# Nanobody replacements against glucosamine--fructose-6-phosphate aminotransferase

The target is glucosamine--fructose-6-phosphate aminotransferase from Pseudomonadota.

Target sequence, possibly a single domain: MSEKFPMILLPASVGAWGADAFSSTLKAELERLRSDVLPIAHAVGAGNRLDDSDLGIIVNEVRSDESRIYARVGVFFAEIIDCVTCGGGSGMRDEAYCELSVTIDRATGEAGFVPL

Starting nanobody, numbered sequentially along the chain: QVQLVESGGGLVQAGGSLRLSCAASGRTKRLRTLGWFRQAPGKEREFVAAIMRVIGRTYYADSVKGRFTISRDNAKNTVYLQMNSLKPEDTAVYYCAASNKYTDELSIESEYDYWGQGTQVTVSS

This is the structural model for those sequences.
Amino acid sequence: MSEKFPMILLPASVGAWGADAFSSTLKAELERLRSDVLPIAHAVGAGNRLDDSDLGIIVNEVRSDESRIYARVGVFFAEIIDCVTCGGGSGMRDEAYCELSVTIDRATGEAGFVPL
Amino acid sequence: QVQLVESGGGLVQAGGSLRLSCAASGRTKRLRTLGWFRQAPGKEREFVAAIMRVIGRTYYADSVKGRFTISRDNAKNTVYLQMNSLKPEDTAVYYCAASNKYTDELSIESEYDYWGQGTQVTVSS
């Protein structure tokens, strides 16, 4: 028996595979994960902070083979650029975008994420 | 709140061109998608075109693809619809719409939070 690892499951998305609602289901499931799970932190500049309060997902491409679903998704978020001379406000908010490769096991719902 | 004001409508002969503009004002920083819908008399409002503000990706209804071009000027909070090779079936009231959501379902009216009052486009034969 394999040692258990922390893993991410997308059960709603796996359950919706083959249905018209797959893309909207995947979008919603990924949006609930946010930056805690989605590997987007490296996309912010050095010294900047990630703001995922309005994080959004779009599903750009979907394909599958007999064992896995593959999706290319776009992630909209923001980075906060600190401005030490701006009077002590919350910094400048700049809109950001990156893409992820998502792989989902069709049998288990296990998901992997790779920055693109 | 966000206000959307359309302009550029009018009367044009078939085969002609018009350029519509939609200026957004108010709290525009959360606008994610801007688009155009149209409604001919006695018909349901239908999707025409949309553009994602951040990445500039565009979407078109099949009926206008190749003839209409949507573009944006983020500095002016304005979106444009260039309409070429106009046909009488393009006659409609054209509405600007804006969404504060990131979505692939850009043809669905319920995804749009703000609407303009519309501008009439009439294409004569």

All structures and outcomes here are computed predictions, not measurements.

## Arginine 53 to glycine, isoleucine 55 to threonine, tyrosine 102 to arginine, threonine 103 to leucine

The binder's Arg53 forms a salt bridge with target Glu95, and its Ile55 rests on target Phe76 and Tyr97. Its Tyr102 contacts target Lys27, Gly56, Phe76 and Glu95, while its Thr103 grazes the surface.

Predicted affinity falls sharply from the start. No reliable complex emerges, so the cause cannot be assigned.

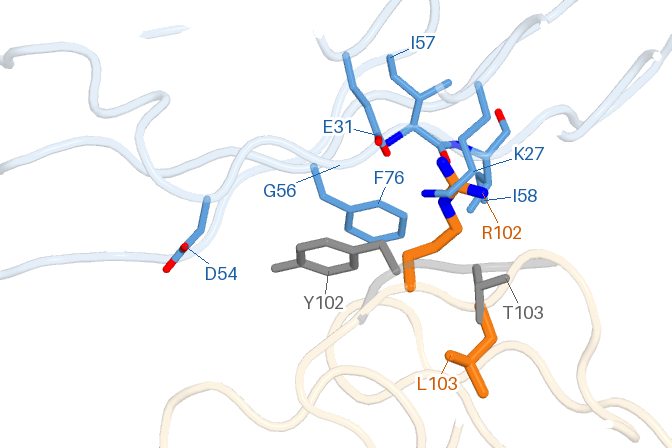
Tyrosine 102 to arginine and threonine 103 to leucine, overlaid on the earlier pose, with old side chains gray, new ones orange and target residues, including Lys27 and Phe76, blue. Only one of the repeated predictions is pictured each time, with dashes for its possible hydrogen bonds; only those that persist from model to model count as bonds in the text.

## Lysine 29 to methionine, arginine 53 to tyrosine, valine 54 to threonine

In the starting binder, Lys29 has no stable contact, Arg53 pairs with target Glu95, and Val54 lies against target Phe76 and Glu95.

Predicted affinity falls. Met29 and Tyr53 make no lasting contact, while Thr54 keeps Phe76 and hydrogen-bonds to Glu95. That bond may not repay the lost salt bridge.

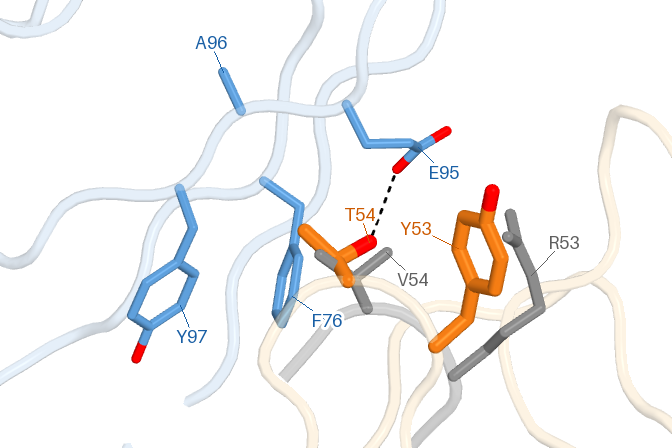
Valine 54 to threonine and arginine 53 to tyrosine, near target Phe76 and Glu95.

## Methionine 52 to isoleucine, valine 54 to leucine, aspartate 104 to asparagine

Binder Met52 and Asp104 both touch target Ile58, and Asp104 hydrogen-bonds to the target's Val59 backbone. Val54 meets target Phe76 and Glu95.

Predicted affinity rises, making this the best design so far. Ile52 now meets Phe76, Leu54 keeps valine's partners, and Asn104 adds packing against Val59, although binder Tyr102 leaves target Gly56. Better coverage of the Phe76 ring and a neutral side chain beside hydrophobic Ile58 could both help.

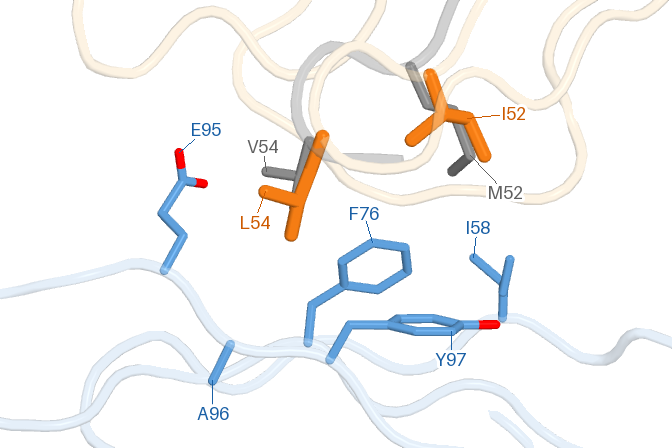
Valine 54 to leucine and methionine 52 to isoleucine, near target Ile58 and Phe76.

## Leucine 34 to methionine, arginine 53 to lysine, tyrosine 102 to histidine, glutamate 111 to lysine

Binder Tyr102 touches target Phe76, hydrogen-bonds to Glu95 and makes a backbone hydrogen bond to Lys27. The binder's Arg53 now only brushes Glu95, and its Leu34 and Glu111 lack stable contacts.

The variant gains predicted affinity, and all four replacements carry forward. His102, the only one engaging the target, keeps Lys27 and Phe76, loses Glu95 and recovers Gly56. Binder Leu54 gains target Ala96, while Asn104 loses its Val59 packing and binder Arg57 a hydrogen bond to target Tyr97. The smaller ring may fit better, but its contribution is not isolated.

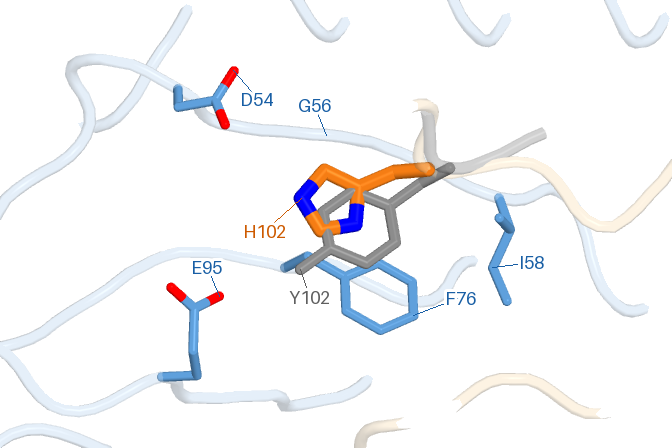
Tyrosine 102 to histidine, near target Gly56, Phe76 and Glu95.

## Isoleucine 52 to arginine, arginine 57 to glutamate, asparagine 100 to threonine, histidine 102 to tyrosine

Binder Ile52 and His102 touch target Phe76, and binder Asn100 has no regular partner. Arg57 hydrogen-bonds to target Asn60 and pairs with Glu99, near the target's positive Arg72.

Predicted affinity falls steeply, and the binder's placement becomes uncertain. A charge against Phe76 and an acid facing Glu99 are both plausible liabilities.

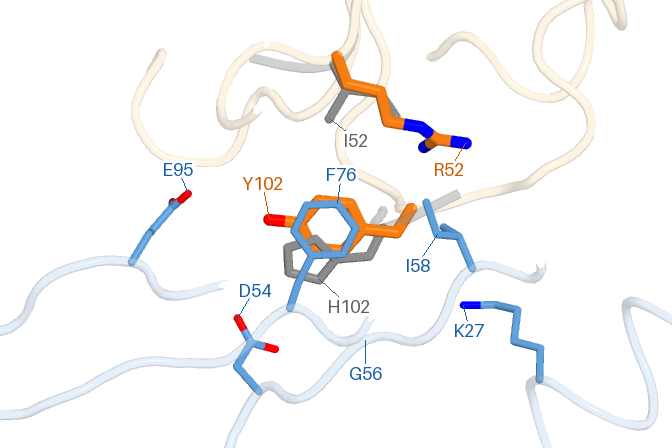
Histidine 102 to tyrosine and isoleucine 52 to arginine, near target Ile58 and Phe76.

## Arginine 32 to serine, isoleucine 55 to leucine, arginine 57 to serine, asparagine 104 to aspartate

Binder Arg32 and Arg57 pair with target Asp54 and Glu99, respectively. Ile55 covers target Phe76 and Tyr97, and Asn104 holds target Ile58 and Val59.

The result is a large fall in predicted affinity, without a dependable structure. Removing two salt bridges from an acidic surface may contribute.

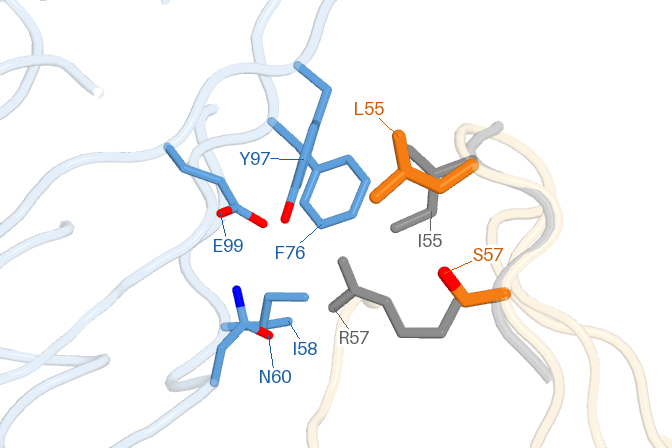
Isoleucine 55 to leucine and arginine 57 to serine, overlaid on the earlier pose near target Tyr97 and Glu99.

## Leucine 54 to valine, histidine 102 to tyrosine, asparagine 104 to aspartate

These replacements restore starting residues. Beforehand, Leu54 touches target Phe76, Glu95 and Ala96; His102 meets target Lys27, Gly56 and Phe76; and Asn104 bonds to the target's Val59 backbone.

Predicted affinity falls far below that of the best design so far. Val54 loses Ala96, Tyr102 trades Gly56 for Glu95, and Asp104 only skims the target. The lost backbone bond may matter, though aspartate makes it in the starting design.

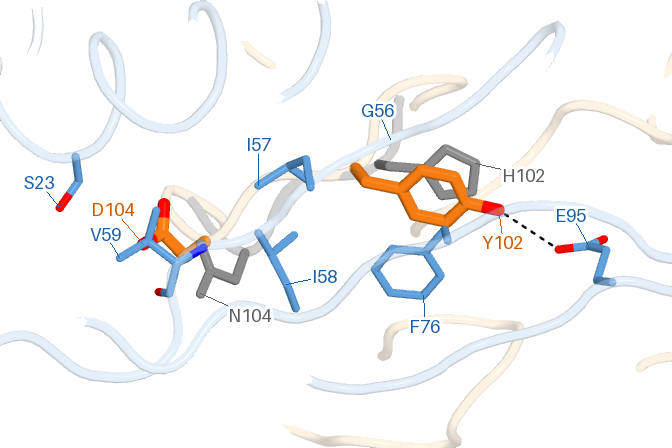
Histidine 102 to tyrosine and asparagine 104 to aspartate, near target Gly56 and Val59.

## Asparagine 104 to glycine

Binder Asn104 lies against target Ile58 and hydrogen-bonds to the Val59 backbone.

This replacement alone sharply lowers predicted affinity. Glycine scarcely reaches Ile58 and the bond disappears, suggesting that asparagine anchors the loop to this target strand.

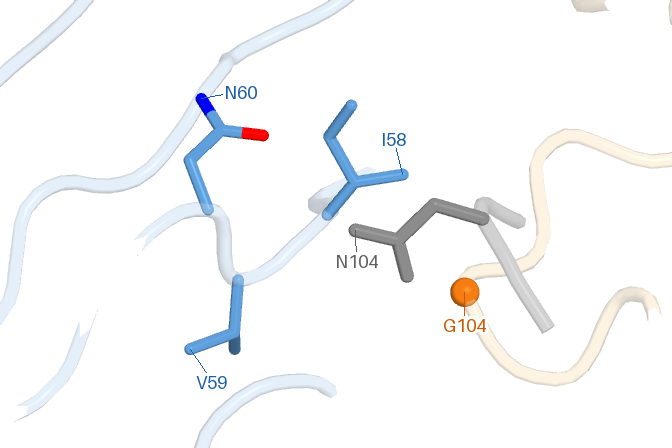
Asparagine 104 to glycine, near target Ile58 and Val59.

## Arginine 57 to histidine

Binder Arg57 links target Asn60 and Glu99.

With histidine, predicted affinity falls. His57 loses both partners and merely grazes target Tyr97, probably because it lacks the reach.

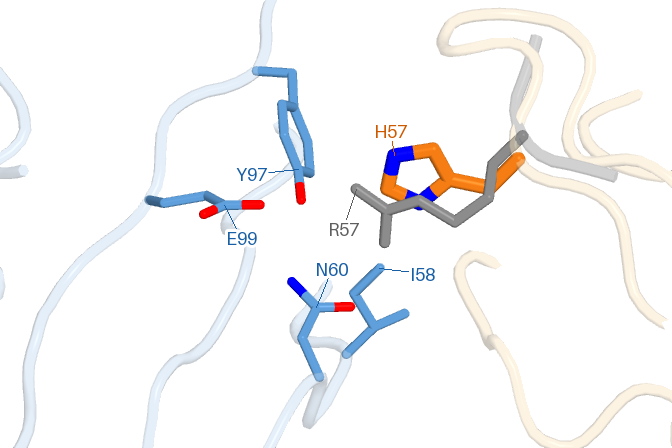
Arginine 57 to histidine, near target Asn60, Tyr97 and Glu99.

## Isoleucine 55 to leucine, arginine 57 to tyrosine, histidine 102 to valine, asparagine 104 to tryptophan

Binder Ile55 and His102 share target Phe76, while Arg57 and Asn104 bond to the target strand at Asn60 and Val59.

Predicted affinity drops heavily, leaving no trustworthy contacts to inspect. Tryptophan may be too bulky for asparagine's place, but any of the four could contribute.

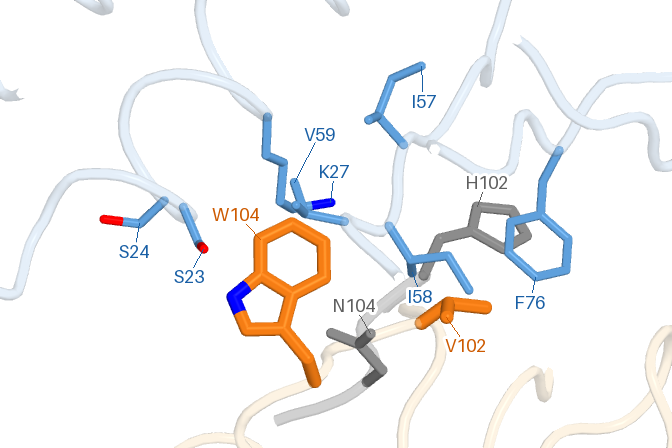
Asparagine 104 to tryptophan and histidine 102 to valine, overlaid on the earlier pose near target Val59 and Phe76.

## Isoleucine 52 to arginine, leucine 54 to phenylalanine, isoleucine 55 to threonine, arginine 57 to glycine

The binder's Ile52, Leu54 and Ile55 cluster around target Phe76, and Arg57 reaches target Asn60 and Glu99.

The fall in predicted affinity is large, and the binder has no well-defined position. Disrupting the aliphatic cluster is a likely contributor.

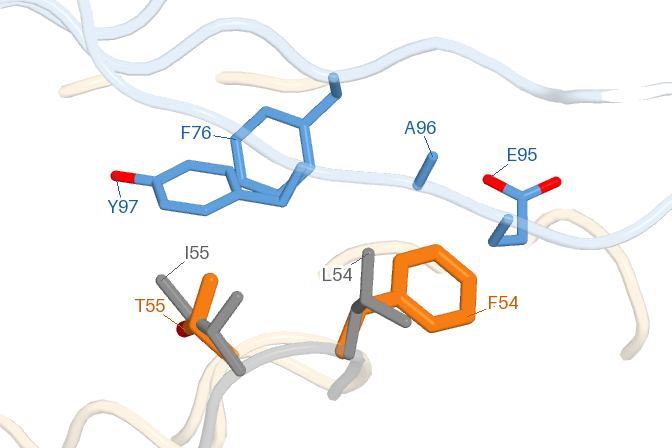
Leucine 54 to phenylalanine and isoleucine 55 to threonine, overlaid on the earlier pose near target Phe76 and Tyr97.

## Isoleucine 55 to lysine

Binder Ile55 sits against the target's aromatic Phe76 and Tyr97.

Predicted affinity falls steeply. No convincing complex is modelled, but this hydrophobic patch probably tolerates a charge poorly.

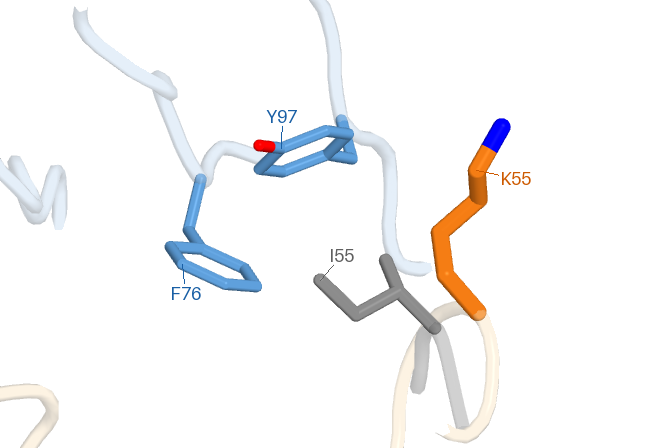
Isoleucine 55 to lysine, overlaid on the earlier pose near target Phe76 and Tyr97.

## Arginine 57 to glutamine

Binder Arg57 engages target Asn60 and Glu99, close to target Arg72.

Predicted affinity is essentially unchanged, and arginine stays. Gln57 keeps only the Asn60 hydrogen bond. Given histidine's result, that bond may matter more than the salt bridge, or relief from Arg72 repulsion may offset the loss.

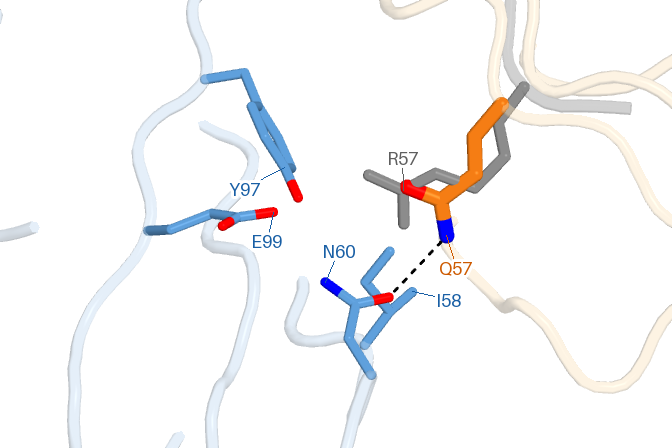
Arginine 57 to glutamine, near target Asn60 and Glu99.

## Isoleucine 52 to leucine, leucine 54 to phenylalanine, arginine 57 to glutamate, threonine 103 to isoleucine

Binder Ile52 and Leu54 contact target Phe76, Arg57 pairs with target Glu99, and Thr103 brushes target Ile58.

This variant loses much predicted affinity and cannot be placed reliably. Crowding at Phe76 or repulsion from Glu99 could be responsible.

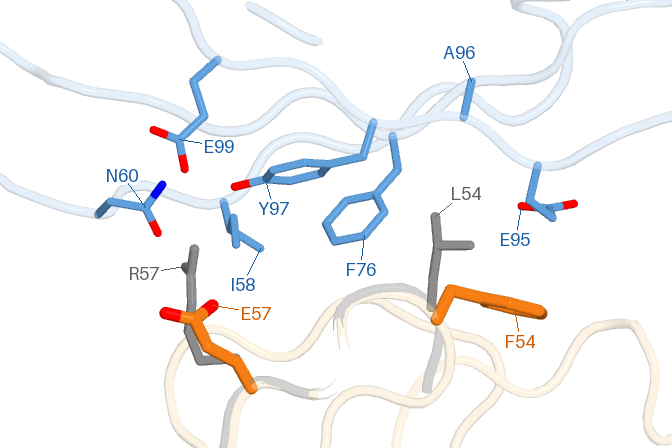
Leucine 54 to phenylalanine and arginine 57 to glutamate, overlaid on the earlier pose near target Phe76 and Glu99.

## Threonine 33 to glycine

Binder Thr33 makes no persistent contact with the target.

Predicted affinity rises, and the replacement is kept. Gly33 makes none either, so direct contacts do not explain the gain.

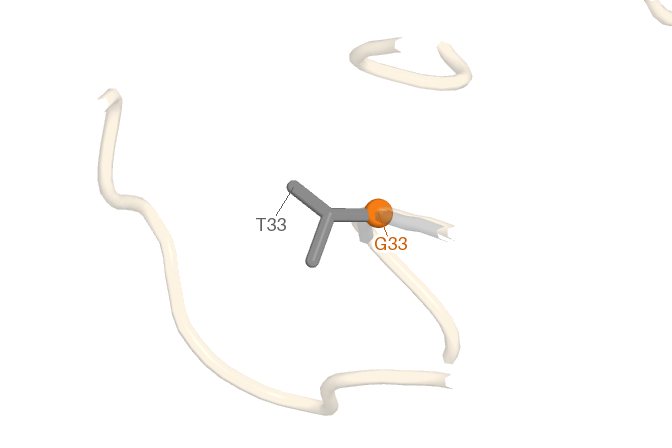
Threonine 33 to glycine, with no target residue close enough to draw.

## What the predictions favor

The glycine 33 variant is the best overall: QVQLVESGGGLVQAGGSLRLSCAASGRTKRLRGMGWFRQAPGKEREFVAAIIKLIGRTYYADSVKGRFTISRDNAKNTVYLQMNSLKPEDTAVYYCAASNKHTNELSIESKYDYWGQGTQVTVSS

It carries Gly33, Met34, Ile52, Lys53, Leu54, His102, Asn104 and Lys111. Its interface is confidently modelled, and its predicted affinity is far above the start.

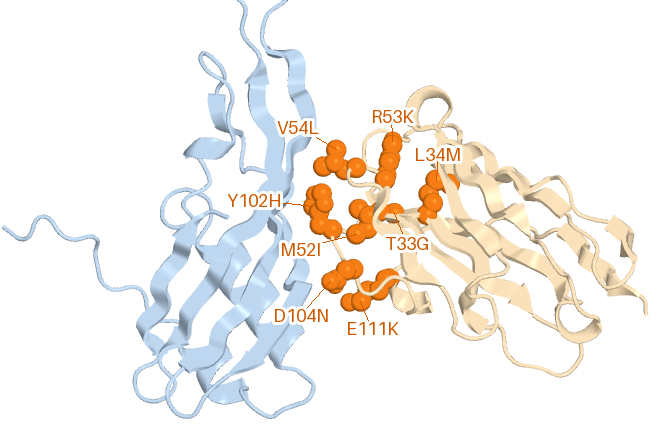
The final complex, with the target pale blue, the binder pale orange and side chains that differ from the start as orange spheres.

The predictions favor aliphatic side chains at binder positions 52, 54 and 55 around target Phe76, with histidine at 102 against target Gly56 and Phe76. Along the target's Ile58 to Asn60 strand, they favor hydrogen-bonding partners: asparagine at binder position 104, and arginine or glutamine at 57. Binder Arg30 and Arg32 complement target Asp54, with Arg32 also reaching Glu95, though neither is tested alone.

The clearest things to avoid in the binder are lysine at 55, glycine at 104 and, less severely, histidine at 57. Arginine at 52, phenylalanine at 54 and glutamate at 57 also look unfavorable, but appear only alongside other replacements.